# Shaping a minibinder against a Sphingomonadaceae RidA

A lone arginine stands out at this site on the target: it is the only positively charged side chain among several aspartates and glutamates. Beside it lies a helical surface of glycine, alanine, proline and larger nonpolar residues. The target is the enamine deaminase RidA (YjgF/YER057c/UK114 family) from Sphingomonadaceae, whose family clears reactive enamine intermediates.

Target sequence: MAEIERINPDTLPDAGAMGYSQVTTCTPGKMIFISGQVAWTPGGDPPPDNIAEQARLASANLGKALESAGAGPENIVSARAFVVDYTEEKGNAAFGPILEFLGGNQVAFTLIGCSALAAPDLMIEIEAIAVV

The binder is a helical protein of 76 residues that meets the target with its second and third helices.

Starting sequence: SLSEEAKEFLAEAQKKFNEIYDDFLKTGKDPEELLLELMKELFAEASKEFPSDEVDKLDSEIMKMYIDTMMKVKNN

Modelled complex:
């Protein structure tokens, strides 16, 4: 299995206090590239009407994608979240469920505001790269 | 704006974060796992017990309490 190191150097702000890492490294292994996950289900249910619940569902879907590749949240090295019409409230509301899903595994993380996602009722999309 | 029930929930949440910080000051035991577990419990309760139009604000405030508490621990 690949070895993952999570690094917050003293020369950068302490991302660990914020729940993520400034840097991750890994030894060579099986790289896992996961398409952005959104708050959709196989049954076609409408997405939840708030970003916190959409983030929770998108994170659960990310977990399913990881599982299909023989991985879990502990194998994630990098993730990005895309938030429609970003505000600080939305960012905090979304990042909490993502942090919960990560279970203390502090990934390299980027959160970006955007104008829209693939459908008008989607509020967040989460993509990740993992290694095993 | 938040309902009175939601404001009471946040007041109780802040009290719980403060209690974990106070225990850290008394014992020196690393509180990070307890803080993460508290945050998870509060998110679950907010999602279950409050209307969807309050959930984002509640989660945002809980996340701020978690970060603030972690910053105080790290700066101690």
């Amino acid at each position: 299995m690949a070895e993952i190191e999570r690094i917050n150097p003293d020369t950068l702000p302490d991302a660990g206090a914020m729940g993520y890492s400034q840097v991750t490294t890994c030894t060579p292994g099986k790289m896992i590239f996961i398409s952005g996950q959104v708050a959709w289900t196989p049954g076609g249910d409408p997405p939840p009407d708030n970003i916190a619940e959409q983030a929770r569902l998108a994170s659960a879907n990310l977990g399913k994608a990881l599982e299909s590749a023989g991985a879990g949240p502990e194998n994630i090295v990098s993730a990005r979240a895309f938030v429609v019409d970003y505000t600080e409230e939305k960012g905090n509301a979304a990042f909490g469920p993502i942090l919960e899903f990560l279970g203390g595994n502090q990934v390299a993380f980027t959160l970006i505001g955007c104008s829209a996602l693939a459908a008008p009722d989607l509020m967040i999309e989460i993509e990740a790269i993992a290694v095993v | 704006s938040l309902s009175e029930e939601a404001k009471e929930f946040l007041a109780e949440a802040q009290k719980k974060f403060n209690e974990i910080y106070d225990d850290f000051l008394k014992t020196g035991k690393d509180p990070e796992e307890l803080l993460l577990e508290l945050m998870k419990e509060l998110f679950a309760e907010a999602s279950k017990e409050f209307p969807s139009d309050e959930v984002d604000k509640l989660d945002s405030e809980i996340m701020k309490m978690y970060i603030d508490t972690m910053m105080k621990v790290k700066n101690n």

All structures and outcomes here come from comparing computed models, and none is measured. Each round mutates the parent sequence, meaning the best design so far.

## Round 1: Met63 to Leu

Binder Met63, on helix 3, rests against target Asn92, Phe95 and Leu99. The Met63 to Leu variant looks like a better binder than the parent sequence in the prediction.

Leucine keeps target Asn92 and Phe95 and trades Leu99 for Gly96, while binder Leu36 gains a contact with target Gly103. The shorter, branched side chain may let the helices settle more snugly together. Leu63 is carried forward.

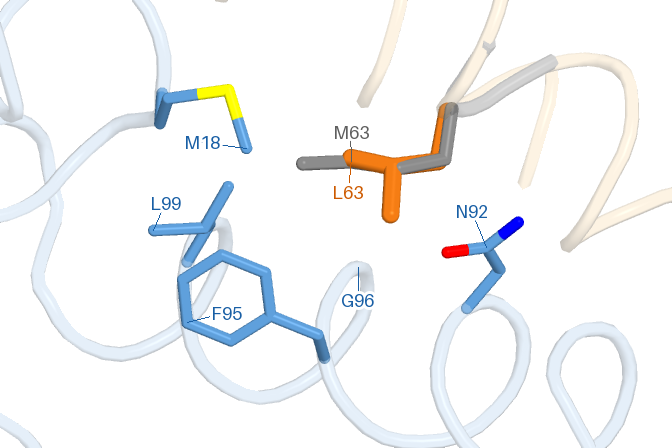
Binder Met63 to Leu, with the old side chain gray, the new one orange, and target residues including Asn92, Phe95, Gly96 and Leu99 blue. Dashes in these pictures mark polar contacts in a single prediction; only those that persist from model to model count as bonds in the text.

## Round 2: Lys64 to Gly and Ile67 to Lys

On binder helix 3, Lys64 grazes target Asn92 and Ile67 lies against target Met18. The predicted binding outcome for the two mutations, with the parent sequence as the point of comparison, is a large loss.

The variant cannot be placed reliably on the target. Glycine may weaken the helix, and lysine puts a charge where a nonpolar contact was, but their effects cannot be separated. Neither is kept.

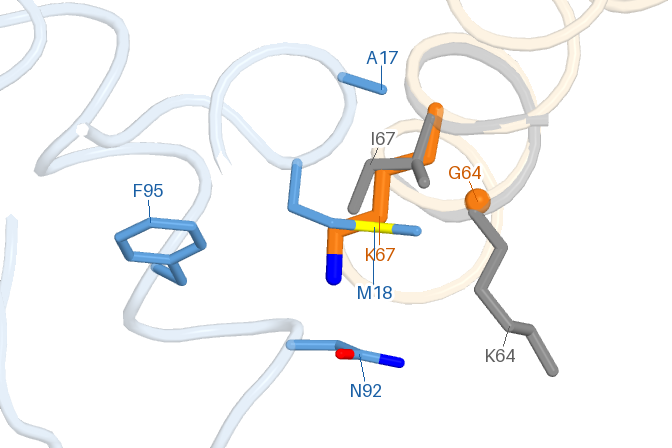
Binder Lys64 to Gly and Ile67 to Lys, with target Ala17, Met18, Asn92 and Phe95.

## Round 3: Asp56 to Ser

Binder Asp56, on helix 3, touches target Asn50, Ile51 and Ala93 and hydrogen-bonds to the backbone of Ile51 and Ala52. Computed against the parent sequence, Asp56 to Ser comes out strongly negative for binding.

No dependable bound arrangement emerges. Target Ile51 and Ala52 begin a helix, where exposed backbone NH groups welcome a negative charge. Serine is shorter and neutral, so it probably cannot cap that helix as aspartate does. Asp56 stays.

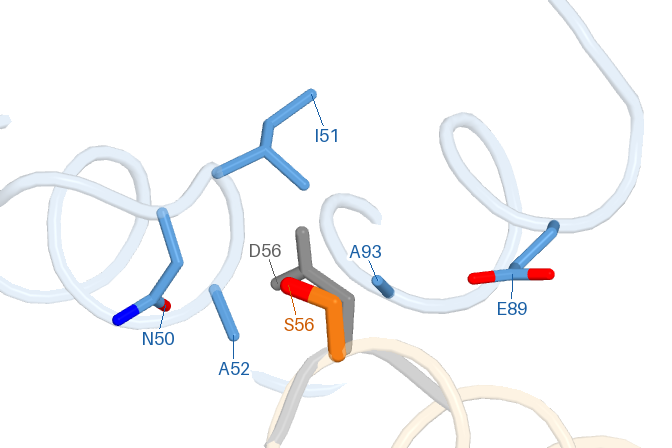
Binder Asp56 to Ser, with target Asn50, Ile51, Ala52 and Ala93.

## Round 4: Ser47 to Arg

Binder Ser47, on helix 2, hydrogen-bonds to target Glu53. As modelled, the Ser47 to Arg variant looks like neither a better nor a worse binder than the parent sequence.

The arginine lies against target Glu53 and Arg56, bringing two positive charges close together. Added contact plausibly offsets that repulsion and the lost hydrogen bond. The parent sequence retains Ser47.

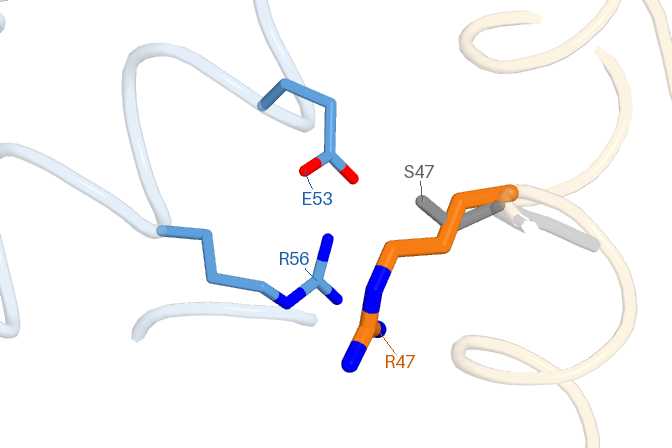
Binder Ser47 to Arg, with target Glu53 and Arg56.

## Round 5: Phe43 to Leu

Binder Phe43, on helix 2, sits against target Gly96 and Glu100. Relative to the parent sequence, the expected binding outcome for Phe43 to Leu is a gain.

Leucine covers target Gly96 and Pro97, and its backbone hydrogen-bonds to target Arg56, although binder Leu63 loses its contact with Gly96. Glycine leaves the target's backbone exposed, and a compact aliphatic side chain may fit there more easily than a ring. Leu43 joins the parent sequence.

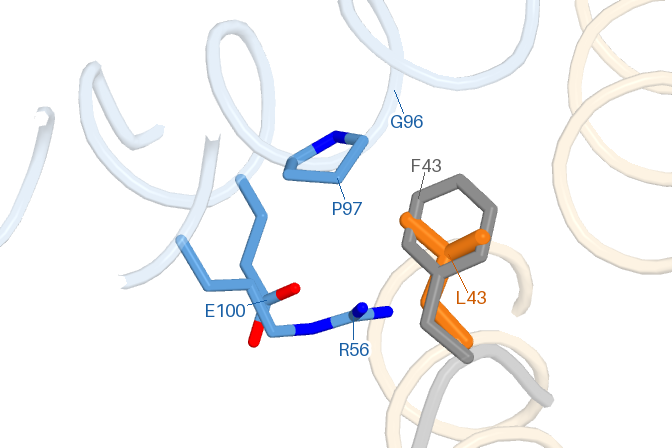
Binder Phe43 to Leu, with target Arg56, Gly96, Pro97 and Glu100.

## Round 6: Asp56 to Asn

Binder Asp56 still hydrogen-bonds to the backbone of target Ile51 and Ala52, and touches Asn50 and Ala93. Computing Asp56 to Asn against the parent sequence gives a strongly negative result for binding.

Asparagine preserves the backbone hydrogen bonds and the contact with target Ala93, losing the one with Asn50. Since it is nearly the same shape as aspartate, the result suggests that the negative charge itself matters at this helix end, which also fits the serine result. Asp56 is retained.

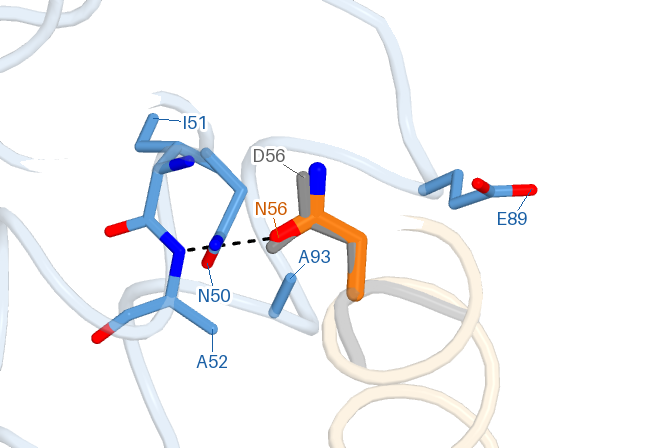
Binder Asp56 to Asn, with target Asn50, Ile51, Ala52 and Ala93.

## Round 7: Glu5 to Ala and Lys74 to Arg

Binder Glu5, on helix 1, has no consistent contact with the target, while Lys74, on helix 3, just brushes target Asp14. The double variant looks like a better binder than the parent sequence in the model.

Binder Arg74 forms a salt bridge with target Asp14 and lies along Gly16 and Ala17, whereas binder Ala5 remains out of contact. Arginine's broad charged group suits a carboxylate, making it a plausible contributor, but neither mutation is tested alone. Both are carried forward.

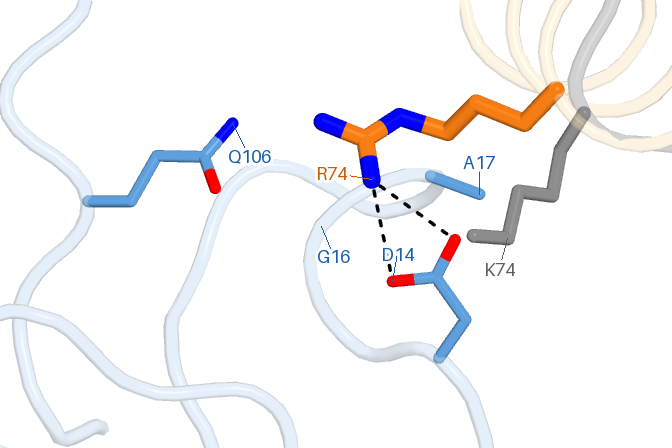
Binder Lys74 to Arg, with target Asp14, Gly16, Ala17 and Gln106.

## Round 8: Leu43 to Lys and Ser60 to Glu

Binder Leu43 covers target Gly96 and Pro97. Binder Ser60, on helix 3, touches target Glu89 and hydrogen-bonds to Asn92. For the two mutations together, the predicted binding outcome against the parent sequence is a large loss.

The model finds no convincing placement. Lysine would bring a charge onto a nonpolar patch, and glutamate would approach the like charge of target Glu89. Either or both could be responsible, and both are dropped.

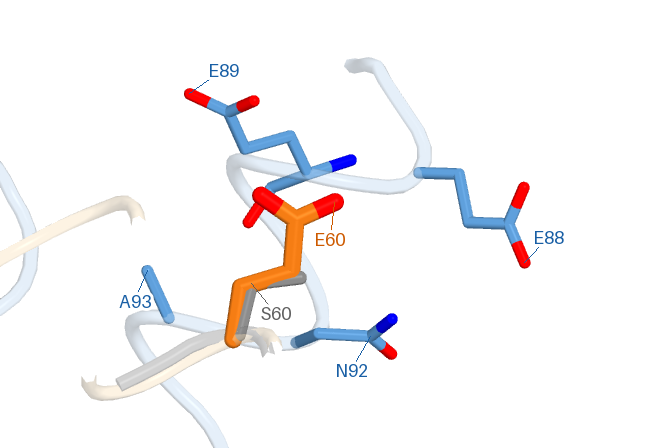
Binder Ser60 to Glu, with the variant laid onto the earlier design's pose beside target Glu88, Glu89, Asn92 and Ala93.

## Round 9: Met39 to Arg

Binder Met39, on helix 2, makes only glancing contact with target Gly96, Leu99 and Glu100. Computed against the parent sequence, Met39 to Arg is sharply negative for binding.

The complex becomes too uncertain to read contacts from. Although target Glu100 offers an opposite charge, this position may be too enclosed by nonpolar groups to accept arginine. Met39 stays.

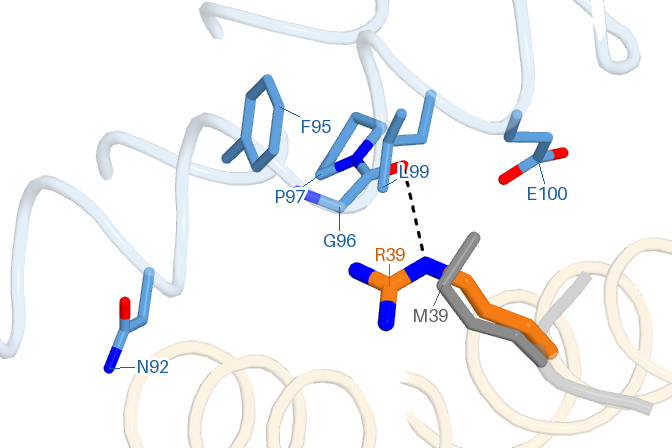
Binder Met39 to Arg, with target residues including Gly96, Leu99 and Glu100.

## Round 10: Leu43 to Tyr and Ser52 to Ala

Binder Leu43 rests on target Gly96 and Pro97, and binder Ser52, early in helix 3, hydrogen-bonds to target Asp49. This variant is predicted to be a much worse binder than the parent sequence.

Tyrosine touches the same residues as leucine, while the new alanine loses the hydrogen bond and only skims target Asn50. The missing hydroxyl at one position and the bulkier ring at the other are both possible causes. Neither mutation is kept.

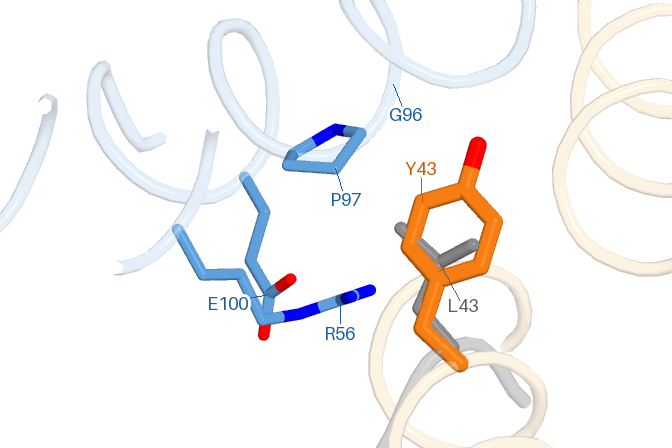
Binder Leu43 to Tyr, with target Arg56, Gly96, Pro97 and Glu100.

## Round 11: Leu42 to Ser

Binder Leu42, on helix 2, makes no lasting contact with the target. The modelled binding outcome for Leu42 to Ser, set beside the parent sequence, is a wash.

Serine does not engage the target either, which probably explains the indifference. The parent sequence keeps Leu42.

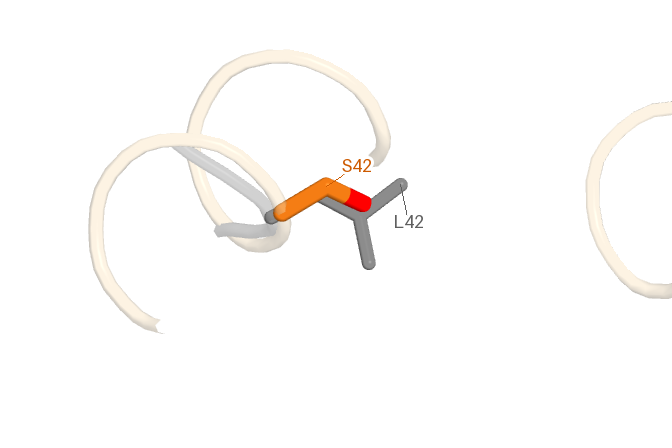
Binder Leu42 to Ser, with no target residue near enough to be drawn.

## Round 12: Met39 to Lys

Binder Met39 lightly touches target Gly96, Leu99 and Glu100. When Met39 to Lys is computed against the parent sequence, the outcome is strongly negative for binding.

No trustworthy complex results. Lysine and arginine fare alike here, suggesting that the position needs nonpolar character, or at least no positive charge, whether for the interface or for the binder's own fold. Light contact does not always mean freedom to mutate. Met39 remains.

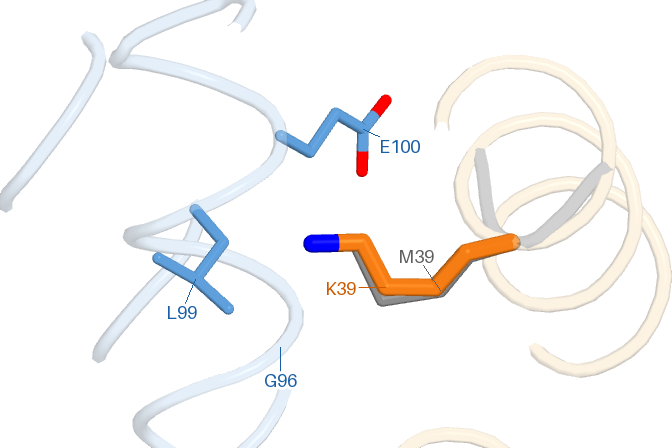
Binder Met39 to Lys, with the variant laid onto the earlier design's pose beside target Gly96, Leu99 and Glu100.

## Round 13: Val55 to Thr

Binder Val55, on helix 3, grazes target Asn50, Ala52 and Glu53. The Val55 to Thr variant looks like a worse binder than the parent sequence in the prediction.

Threonine grazes the same residues, and binder Arg74 even adds packing against target Asp14, so the contacts do not explain the loss. Val55 stays.

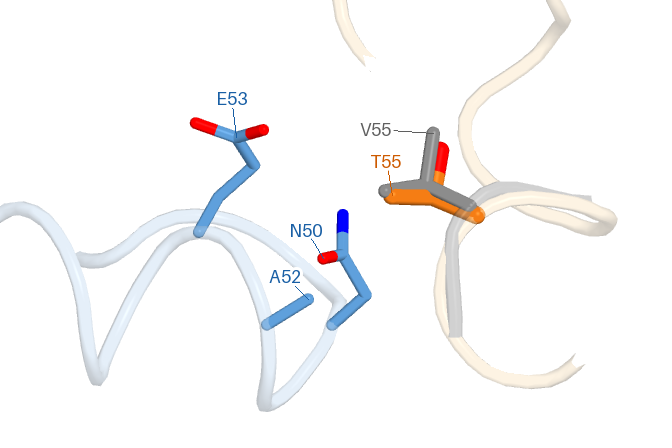
Binder Val55 to Thr, with target Asn50, Ala52 and Glu53.

## Round 14: Ser60 to Asn

Binder Ser60 sits against target Glu89 and hydrogen-bonds to Asn92. With the parent sequence as the reference, the expected binding outcome for Ser60 to Asn is a loss.

Asparagine keeps these interactions and adds packing against target Asn92, but binder Lys57 loses its contact with target Glu89. A larger side chain may disturb a close fit, which would also be consistent with the glutamate variant in round 8. Ser60 is retained.

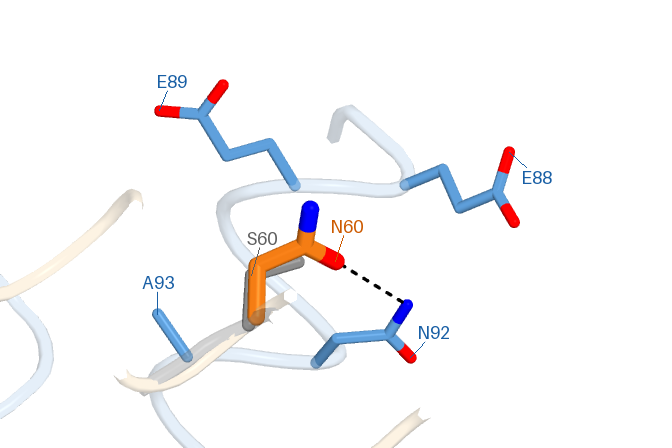
Binder Ser60 to Asn, with target Glu88, Glu89, Asn92 and Ala93.

## Round 15: Leu43 to Trp

Binder Leu43 lies over target Gly96 and Pro97. The computed comparison of Leu43 to Trp with the parent sequence is heavily negative for binding.

The variant has no well-defined position on the target. Tryptophan is probably too bulky, a reading that agrees with leucine's advantage over phenylalanine and is compatible with the tyrosine variant. Leu43 stays.

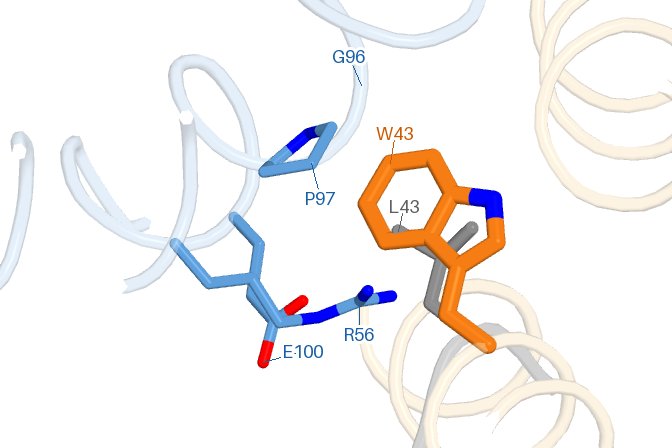
Binder Leu43 to Trp, with target Arg56, Gly96, Pro97 and Glu100.

## Round 16: Asp59 to Tyr and Met71 to Lys

On binder helix 3, Asp59 touches target Ala52 and Ala93 and forms a salt bridge with target Arg56, while binder Met71 brushes target Ala17. As modelled, the double variant looks like a better binder than the parent sequence.

Tyrosine keeps the alanine contacts, reaches target Pro97 and hydrogen-bonds to target Arg56. Binder Lys71 only skims target Ala17 and Met18, and binder Met39 now settles against target Gly96. The ring's extra packing may outweigh the lost salt bridge, though the gain cannot be assigned to either mutation alone. Both are kept.

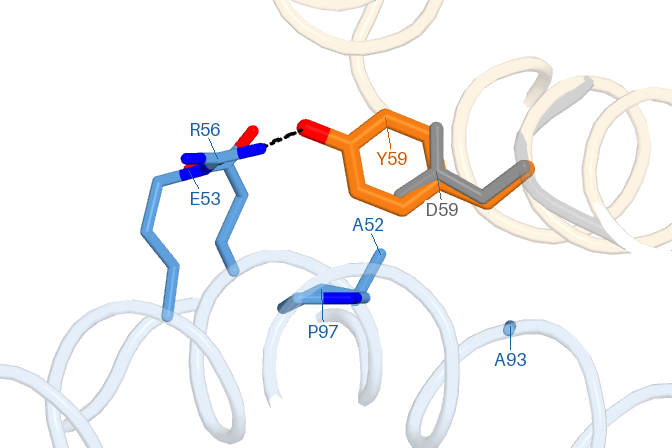
Binder Asp59 to Tyr, with target Ala52, Arg56, Ala93 and Pro97.

## The resulting design

The best design is the round 16 variant, which is predicted to bind far better than the start and has a confidently modelled interface. It carries Glu5 to Ala, Phe43 to Leu, Asp59 to Tyr, Met63 to Leu, Met71 to Lys and Lys74 to Arg.

Final sequence: SLSEAAKEFLAEAQKKFNEIYDDFLKTGKDPEELLLELMKELLAEASKEFPSDEVDKLYSEILKMYIDTMKKVRNN

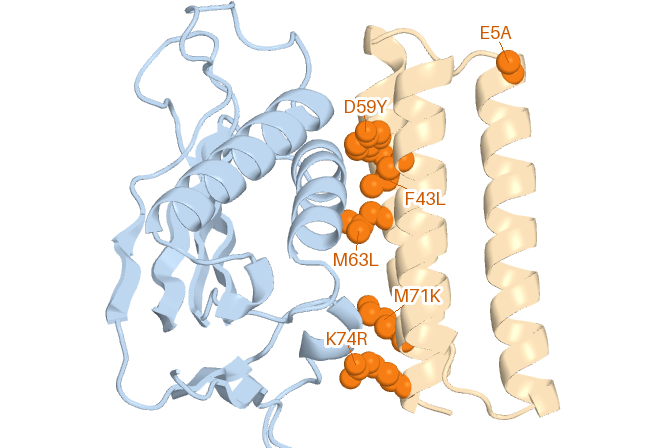
The whole final complex, with the target pale blue, the binder pale orange, and side chains that differ from the start as orange spheres.

## What this target wants

The predictions favor a negatively charged aspartate at binder position 56, capping the target helix that begins at Ile51 and Ala52. They favor leucine at binder positions 43 and 63, against target Gly96 and Phe95 respectively, with methionine at 39, valine at 55 and a small serine at 60 that hydrogen-bonds to target Asn92.

Binder Tyr59, meeting target Arg56 and Pro97, and binder Arg74, paired with target Asp14, also belong to the favored design, though each arrives with a second mutation. Around them, binder Ser47 and Ser52 hydrogen-bond to target Glu53 and Asp49, and binder Tyr66, Ile67 and Met70 cover target Leu99, Met18 and Ala17.

In the binder, the predictions argue against neutralizing position 56, placing a positive charge at 39, putting a bulky ring at 43 or enlarging 60. Paired mutations also cast suspicion on lysine at 43 or 67, glycine at 64 and alanine at 52. Although the site is acidic, the models appear to welcome positive charge only around its edge, and favor compact nonpolar side chains over the patch surrounding target Gly96.